A minibinder for a Coprobacillaceae N-acetyltransferase

The binder covers a surface of this Coprobacillaceae N-acetyltransferase where tyrosine-bearing strands are bordered by helices and loops carrying arginine, histidine and more tyrosine. It is a 64-residue minibinder, two helices joined by a loop. The structures and binding effects described here all come from computation rather than measurement.

Target sequence: MQLKYVNRQVRKEIQAIYEASFPENERVSFSHLLKQARHRNAYFYYALHHHKKVGLIYLIEYQDIVFIFYLAIKEEYRGRGLGSQILKTVLNHYPYHRIILNIEAGDDEEQVKRRDFYLKNGFELADYQTIENKVIYQMLYFQGYVSKKEYFEMVIDYFGQDVFNQYYVTGEDEDE

Starting binder sequence: MKKMTPEEIRISKEHEMESFLRGFNHFLEQREEGSLDDEEVEELLEKFARKYDRVKERKRKLDE

Modelled complex:
């Protein structure tokens, strides 16, 4: 398994994987992802396995935190353990970072499968959820707990305050 | 809430340079393959220069 930075040469193919993998309400524009990966603390990889472009992973770095924003395997390559291989490659790259992600909260079949995938790979459920663009997300972490405050600081650093204020619910989850 | 210990925080910050080098090496390998155009090379060089400066400044503050 080899990870490479998404570039103009592979852009159309990776964009197709991205758009096939995530519903529109979860998608940031592809041009925004590329721009952030070029100029900010974000890293947009595609995955090669036996010379095939099998998937993508998008990372946001903030201090000692790494947020896995998107992870997808192209549909024809699913069910072969490639998602775990990509994830392990990334985890090995960051042996001392606190690594987080979120998934849509709930108990339908797909939500449980996604949760079980990350639990199998050593992630733990955090003690909080967030509401982002009207969707409830469960936070998960690896190698160290990340507070909601720290997560929101990262979101503001990546998206800016205006986007944060528009889409993220705050205030009611402060410690009492 | 679980927090990292002071030692865990210190170790993490010291390893930020390692993370920088790994990301920069990925860029250099991909540049050698010829798959990055001149604009992409310039953009990534500027990005990694800024990251290096940030990592160096955080290490300096840790050493104080």
């Amino acid at each position: 398994m080899q990870l490479k930075y998404v570039n103009r040469q592979v852009r159309k193919e990776i964009q197709a994987i991205y758009e096939a993998s995530f519903p529109e309400n979860e998608r940031v524009s592809f041009s925004h992802l590329l721009k952030q990966a070029r100029h900010r603390n974000a890293y947009f990889y595609y995955a090669l396995h036996h010379h095939k472009k099998v998937g993508l992973i998008y990372l946001i770095e903030y201090q000692d935190i790494v947020f896995i924003f998107y992870l997808a395997i192209k549909e024809e390559y699913r069910g072969r353990g490639l998602g775990s291989q990509i994830l392990k490659t990334v985890l090995n790259h960051y042996p001392y970072h606190r690594i987080i992600l979120n998934i849509e909260a709930g108990d339908d079949e797909e939500q449980v499968k996604r949760r079980d995938f990350y639990l199998k790979n050593g992630f733990e459920l955090a003690d909080y959820q967030t509401i982002e663009n009207k969707v409830i997300y469960q936070m998960l972490y690896f190698q160290g707990y990340v507070s909601k405050k720290e997560y929101f600081e990262m979101v503001i650093d990546y998206f800016g305050q205006d986007v944060f204020n528009q889409y993220y619910v705050t205030g009611e989850d402060e410690d009492e | 809430m679980k927090k990292m210990t002071p030692e865990e925080i210190r170790i993490s910050k010291e390893h930020e340079m390692e993370s920088f080098l790994r990301g920069f090496n990925h860029f250099l390998e991909q540049r050698e393959e010829g798959s990055l155009d001149d604009e992409e090379v310039e953009e990534l060089l500027e990005k990694f220069a800024r990251k290096y400066d940030r990592v160096k400044e955080r290490k300096r503050k840790l050493d104080e």

At the outset, the binder's first helix lies across target Tyr96, His93 and Tyr5, its loop meets target Asn7, and its second helix brings glutamates up to target Arg8 and Arg38. Every mutation is in the binder, and each trial is made from and compared with the parent sequence, meaning the best design so far.

Trial 1. Phe27→Tyr adds a hydroxyl to a first-helix ring that only grazes target Tyr5. Predicted binding is essentially unchanged, and the parent sequence stays. The tyrosine makes the same marginal contact, so the hydroxyl probably has little to do. Binder Met1 picks up target Ala126, Asp127 and Tyr141 without evident benefit.

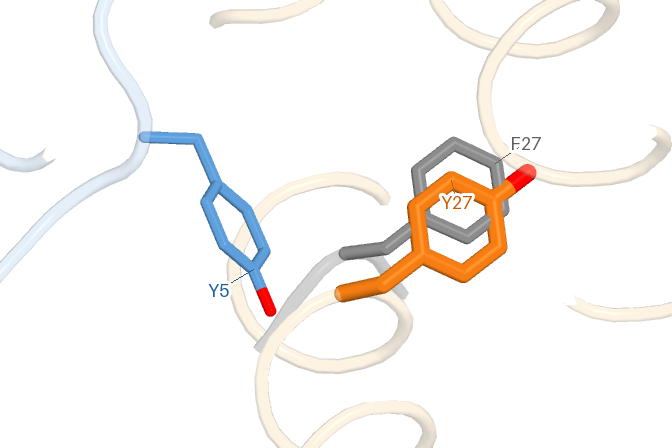
Phe27→Tyr beside target Tyr5, with the old side chain in gray, the new one in orange and the target in blue. Only one of the repeated predictions is pictured each time, with dashes for its possible hydrogen bonds; a bond that most other predictions lack is treated as absent in the text.

Trial 2. Ser35→Asn changes a loop residue that hydrogen-bonds to target Asn7 through both backbone and side chain. Predicted binding is improved, and Asn35 is carried forward. Only the backbone bond remains, so the local contacts do not explain the gain. Elsewhere, binder His26, Phe27 and Lys47 settle against target Tyr45, Tyr5 and His39 respectively, while binder Gly23 and Phe48 lose contacts, suggesting that the binder seats itself a little differently.

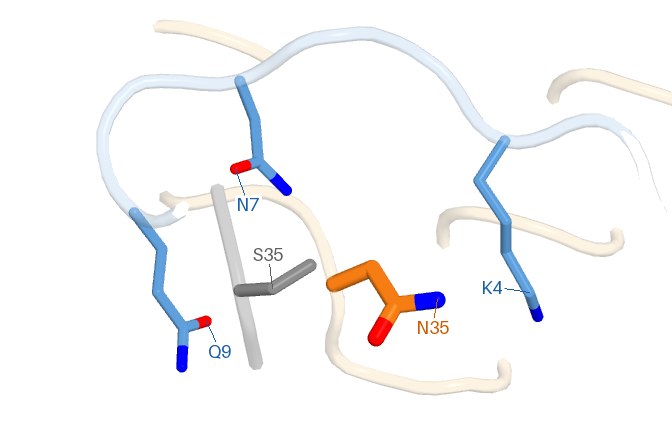
Ser35→Asn with target Lys4, Asn7 and Gln9.

Trial 3. Arg22→Leu and Leu36→Ile alter a first-helix residue resting on target Pro95 and a loop residue resting on target Tyr5. The pair reduces predicted binding and is dropped. Both new side chains keep those partners, but among other shifts, binder His26 and Glu40 lose their hydrogen bonds to the target backbone. A β-branched residue may sit awkwardly in the loop, though neither mutation is isolated.

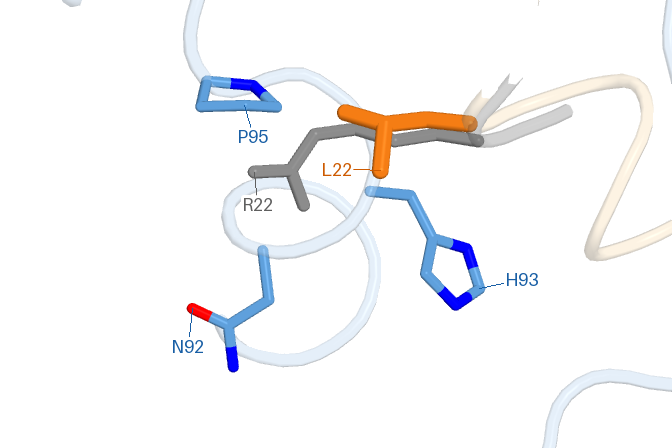
Arg22→Leu near target Asn92, His93 and Pro95.

Trial 4. Lys3→Trp puts a large aromatic near the binder's N-terminus, where lysine leans on target Tyr145. Predicted binding stays about the same, so Lys3 remains. Tryptophan meets the same tyrosine and finds no further partner, which may be why its bulk adds nothing.

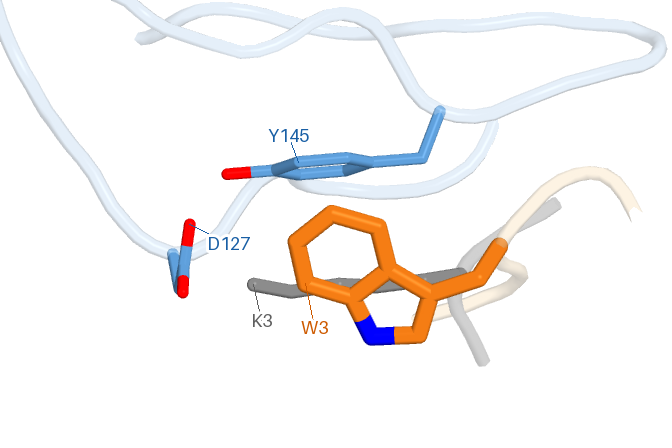
Lys3→Trp with target Asp127 and Tyr145.

Trial 5. Lys2→Leu replaces the neighboring residue, whose backbone hydrogen-bonds to target Tyr141. There is no appreciable change in predicted binding, and the mutation is left behind. Leucine gives up that bond and merely brushes target Tyr145, suggesting that this tip of the helix contributes little.

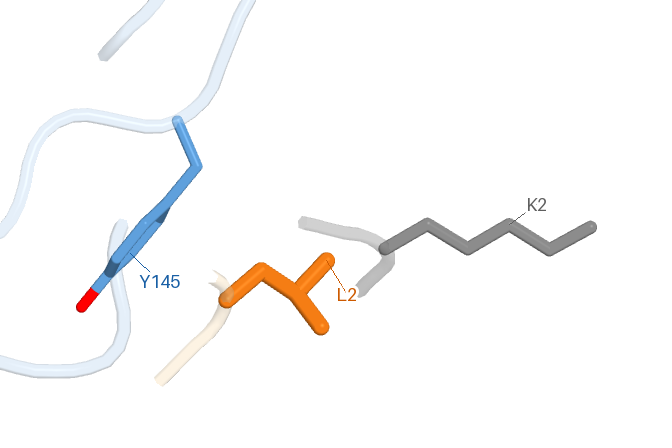
Lys2→Leu near target Tyr145, with the old binder superposed on the new pose.

Trial 6. Met4→Glu is combined with Phe27→Tyr in the first helix; the methionine contacts target Arg98 and Gly144, and the phenylalanine target Tyr5. Together they improve predicted binding, and both enter the parent sequence. Glu4 has no persistent partner and Tyr27 stays on target Tyr5, so the contacts offer no explanation. Trial 1 points toward Glu4 as the cause, but it used a different parent sequence.

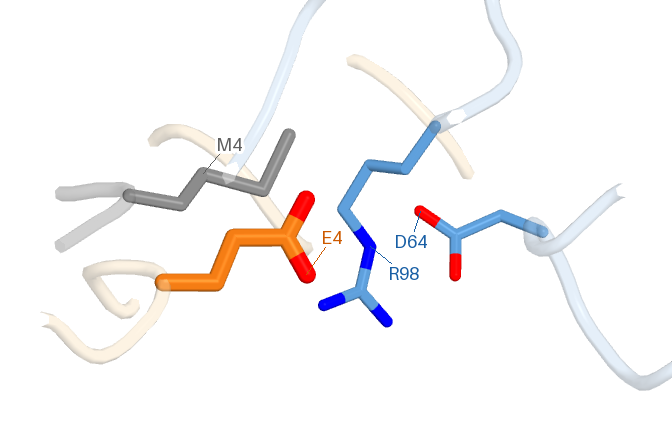
Met4→Glu near target Asp64 and Arg98, with the old binder superposed on the new pose.

Trial 7. Gln30→His and Glu43→Lys change one residue in each helix. The glutamine lies against target Lys4 and Tyr5, while the glutamate touches target His39 and forms a salt bridge with target Arg38. Predicted binding is sharply reduced, and neither is kept. The variant cannot be placed reliably on the target. Putting a positive charge beside an arginine is a plausible cause, although the histidine may contribute.

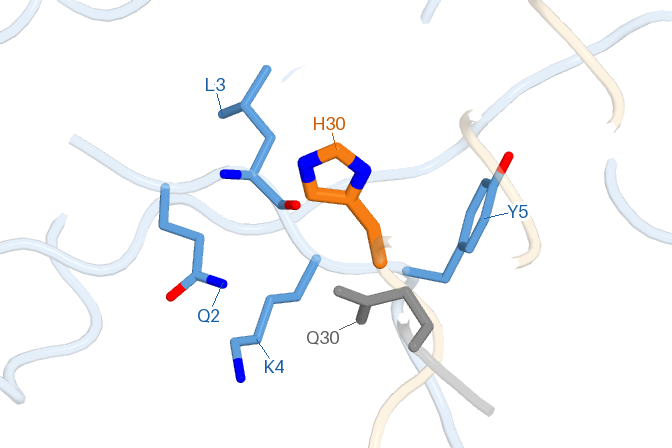
Gln30→His with target Gln2, Leu3, Lys4 and Tyr5.

Trial 8. Lys2→Arg, Asn35→Val and Arg50→Glu come together. Binder Lys2 now has no stable contact, Asn35 bonds through its backbone to target Asn7, and Arg50, in the second helix, bonds to the backbone of target His39. The set greatly reduces predicted binding and is discarded. No dependable pose emerges. Glutamate cannot replace arginine as a hydrogen-bond donor, and valine may distort the loop; either could be responsible.

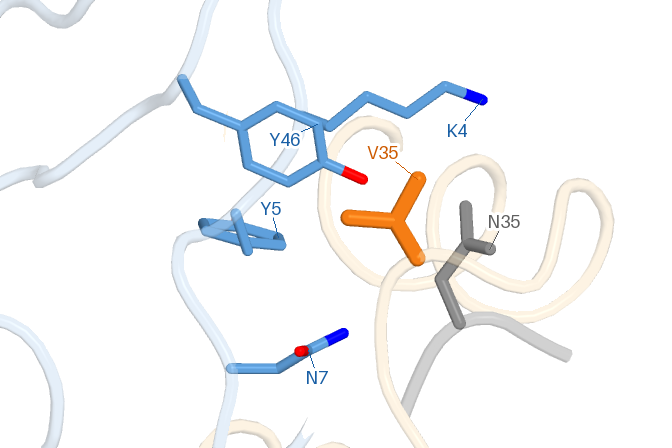
Asn35→Val, overlaid on the earlier pose, with target Lys4, Tyr5, Asn7 and Tyr46.

Trial 9. Lys3→Tyr and Ser19→Ala in the first helix accompany Glu43→Leu. The lysine has no lasting partner, the serine skims target Tyr96 and His97, and the glutamate pairs with target Arg38. Predicted binding is much reduced, leaving the parent sequence in place. The binder's position becomes uncertain. Trial 7 also removes this salt bridge, which implicates it without isolating it.

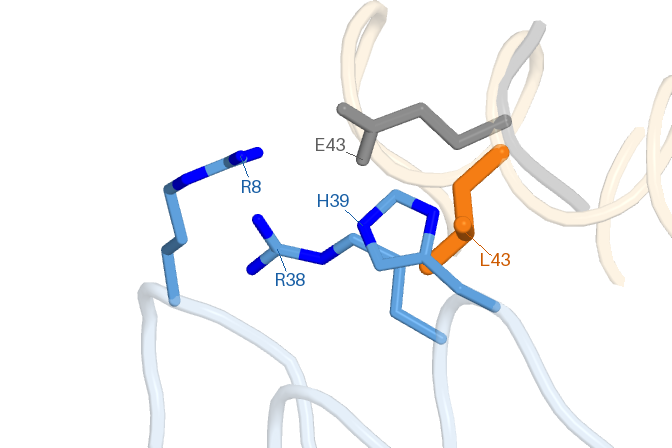
Glu43→Leu, overlaid on the earlier pose, with target Arg8, Arg38 and His39.

Trial 10. Lys2→Trp, His15→Trp and Glu40→Tyr introduce bulky aromatics. The lysine is unengaged, the first-helix histidine rests on target Tyr96, and the second-helix glutamate touches target Asn7 while holding both the backbone and the charge of target Arg8. With predicted binding strongly reduced, none is retained. There is no trustworthy complex to inspect, but losing the carboxylate or crowding the interface could account for it.

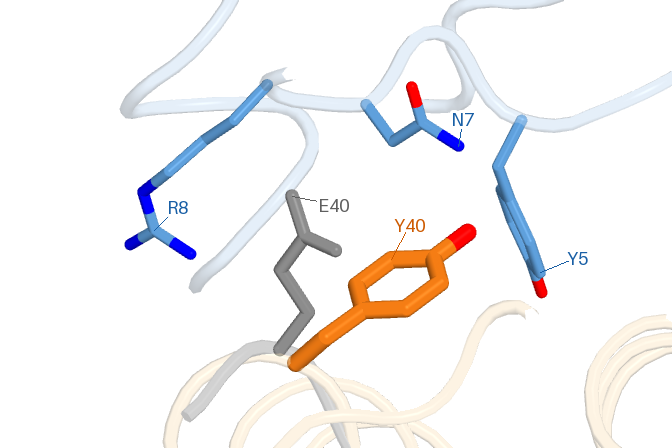
Glu40→Tyr, overlaid on the earlier pose, with target Tyr5, Asn7 and Arg8.

Trial 11. Ser12→Ala and His26→Phe in the first helix join Leu44→Ile in the second. The serine has no regular contact, the histidine bonds to the backbone of target Leu3 and touches target Tyr5 and Tyr45, and the leucine meets target Tyr5. Predicted binding is about unchanged, and the parent sequence stands. Ala12 reaches target Asp64, Phe26 trades the hydrogen bond for packing against target Leu3, and binder Ile44 and Glu40 engage target Arg38. Added contacts evidently need not mean a better prediction.

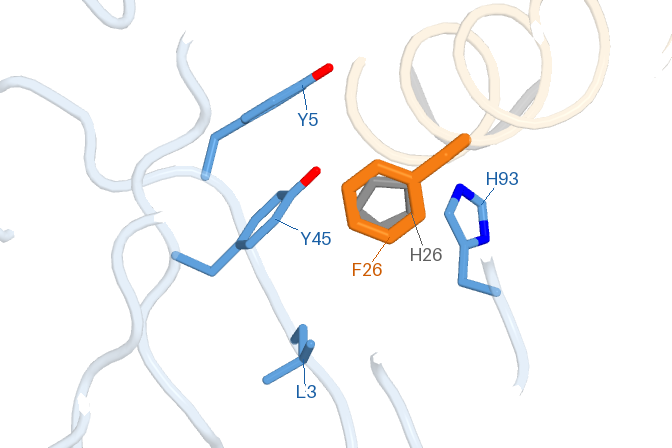
His26→Phe among target Leu3, Tyr5, Tyr45 and His93.

Trial 12. His26→Phe now comes alone, removing the imidazole that bonds to the backbone of target Leu3. This leaves predicted binding effectively unchanged, and His26 stays. Phenylalanine loses the bond but still lies against target Tyr5 and Tyr45, so ring packing may matter more here than polarity.

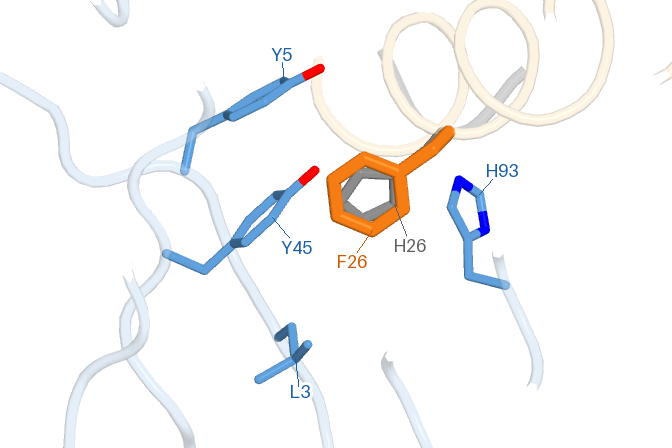
The single mutation His26→Phe with target Leu3, Tyr5, Tyr45 and His93.

Trial 13. Lys2→Tyr and Arg22→Gly replace the unengaged lysine and the arginine lying on target Pro95. A large reduction in predicted binding rules the pair out. Tyr2 finds target Tyr145 and binder Glu16 meets target Gln63, but Gly22 loses the proline and scarcely reaches target His93. Glycine is the likelier cause, since it removes packing surface and tends to destabilize a helix.

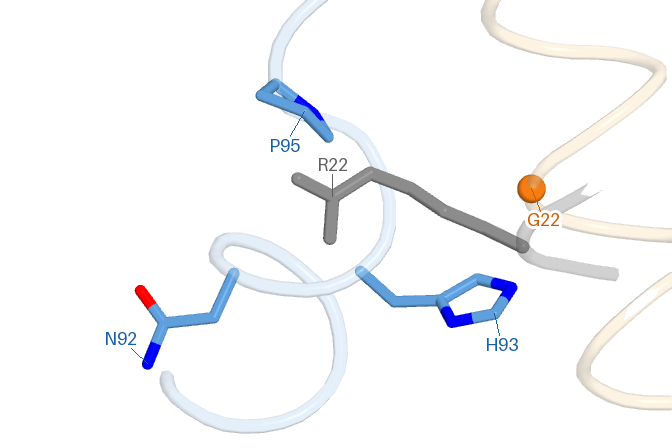
Arg22→Gly near target Asn92, His93 and Pro95.

Trial 14. Glu18→Lys, Asn35→Tyr and Arg50→Ala affect, respectively, first-helix packing against target Tyr96, the loop's bond to target Asn7 and the bond to the backbone of target His39. Predicted binding is heavily reduced, and all are dropped. No convincing placement is found. Positions 35 and 50 also change together in trial 8, so one or both may matter, but their effects cannot be separated.

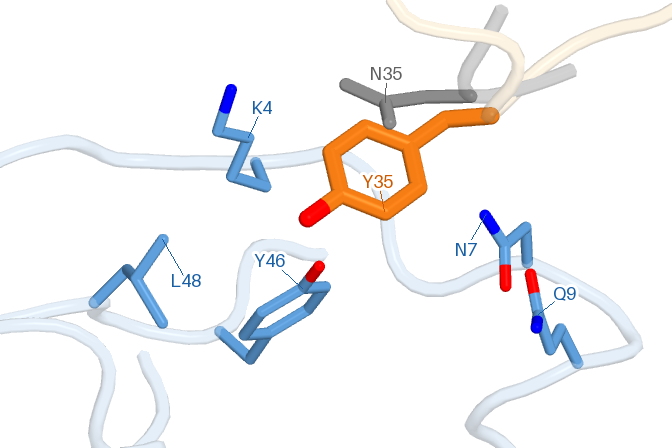
Asn35→Tyr, overlaid on the earlier pose, with target Lys4, Asn7, Gln9, Tyr46 and Leu48.

Trial 15. Glu40→Gln, Leu44→Met and Lys47→Ile run along one face of the second helix. The glutamate pairs with target Arg8, the leucine touches target Tyr5, and the lysine bonds to the backbone of target Ala37, Arg40 and Ala42. Predicted binding is reduced by a wide margin, so the parent sequence holds. The variant has no reliable docking. Isoleucine cannot donate to backbone carbonyls as an ammonium group does, and glutamine lacks the charge for a salt bridge; both losses could contribute.

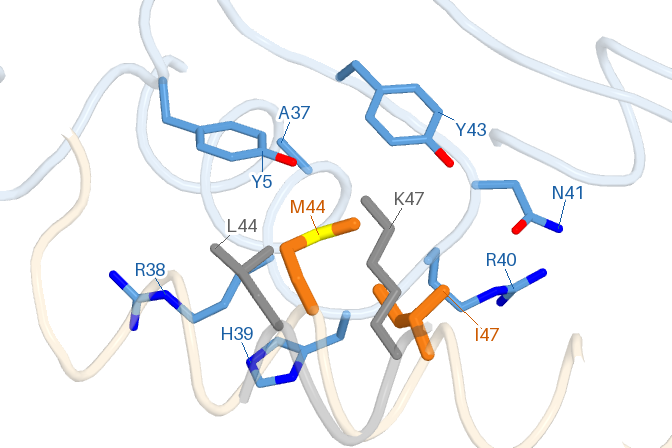
Lys47→Ile and Leu44→Met, overlaid on the earlier pose, with target Tyr5, Ala37 through Asn41, and Tyr43.

Trial 16. Phe48→Lys replaces a second-helix ring in only glancing contact with target Tyr5 and Tyr43. On its own it severely reduces predicted binding, and it is rejected. The complex is no longer well defined. Such light contacts hardly explain this; the ring may instead support packing between the binder's helices, where a charge would be costly to bury.

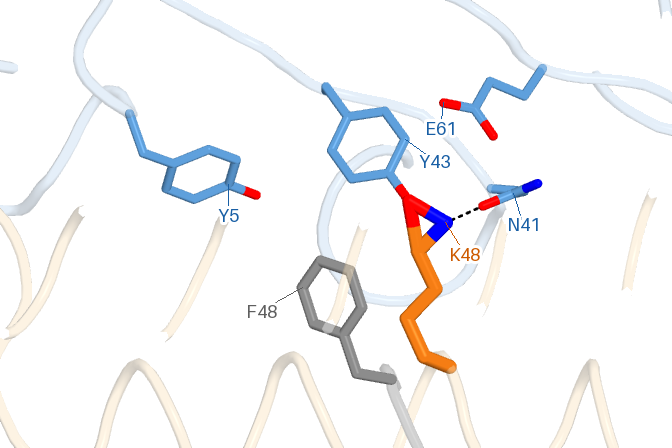
Phe48→Lys with target Tyr5, Asn41, Tyr43 and Glu61.

Trial 17. Pro6→Glu, Arg22→Ile and Tyr27→Leu all fall in the first helix. The proline has no consistent partner, the arginine lies on target Pro95, and the tyrosine on target Tyr5. Predicted binding is improved, and all are adopted. Ile22 spans target Pro95 and Tyr96, Leu27 keeps target Tyr5, and Glu6 remains unengaged. Binder Thr5, Glu8 and Ile9 now reach target Tyr145, Gly144 and Arg98 respectively. Removing proline may regularize the helix, and isoleucine may suit the two target rings, but the credit belongs to the set.

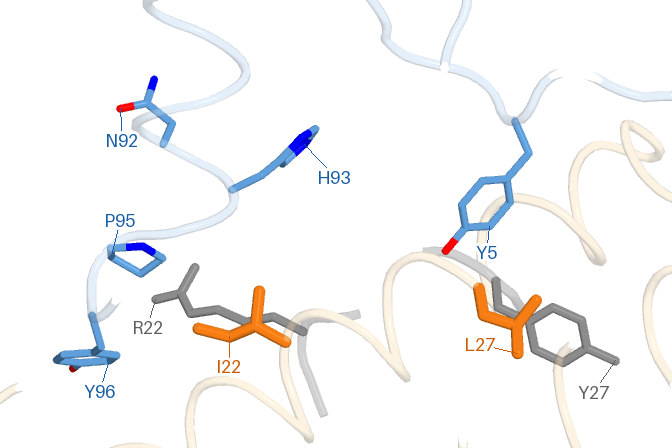
Arg22→Ile and Tyr27→Leu with target Tyr5, Asn92, His93, Pro95 and Tyr96.

The best design overall comes from trial 17 and carries Met4→Glu, Pro6→Glu, Arg22→Ile, Phe27→Leu and Ser35→Asn. Its predicted binding is greatly improved over the start, and its interface is modelled with confidence.

Final binder sequence: MKKETEEEIRISKEHEMESFLIGFNHLLEQREEGNLDDEEVEELLEKFARKYDRVKERKRKLDE

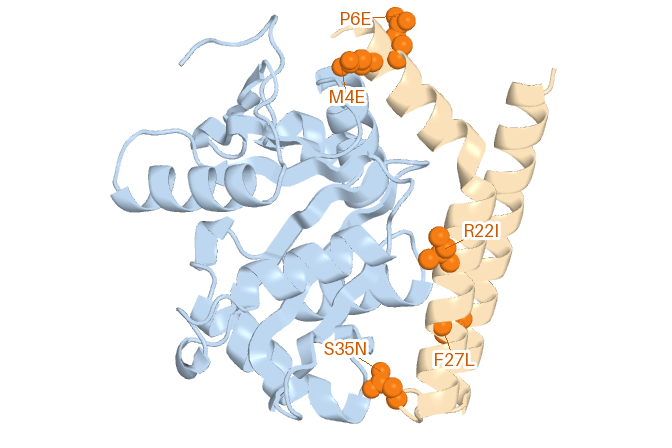
The whole final complex, with the target in pale blue, the binder in pale orange and side chains that differ from the start as orange spheres.

The predictions favor a binder that covers the target's rings with nonpolar side chains and surrounds them with matched polar groups. Binder leucines 27, 36 and 44 gather on target Tyr5, and binder Ile22 covers target Pro95 and Tyr96. Position 26 accepts either histidine or phenylalanine against target Tyr45. In the loop, asparagine is preferred to serine at position 35, and in the final model it hydrogen-bonds to target Tyr5, Asn7 and Tyr46.

Along the second helix, the favored pattern is glutamate at 39, 40 and 43 facing target Arg8 and Arg38, followed by the donors Lys47 and Arg50 for the target backbone between Ala37 and Ala42. That pattern rests on modelled contacts and combined mutations, whereas the preference for phenylalanine over lysine at 48 is shown directly. The predictions argue against combinations that strip away these acids and donors, put glycine at 22 or place valine or tyrosine at 35, and they offer no reward for a lone hydrophobic substitution at 2 or 3.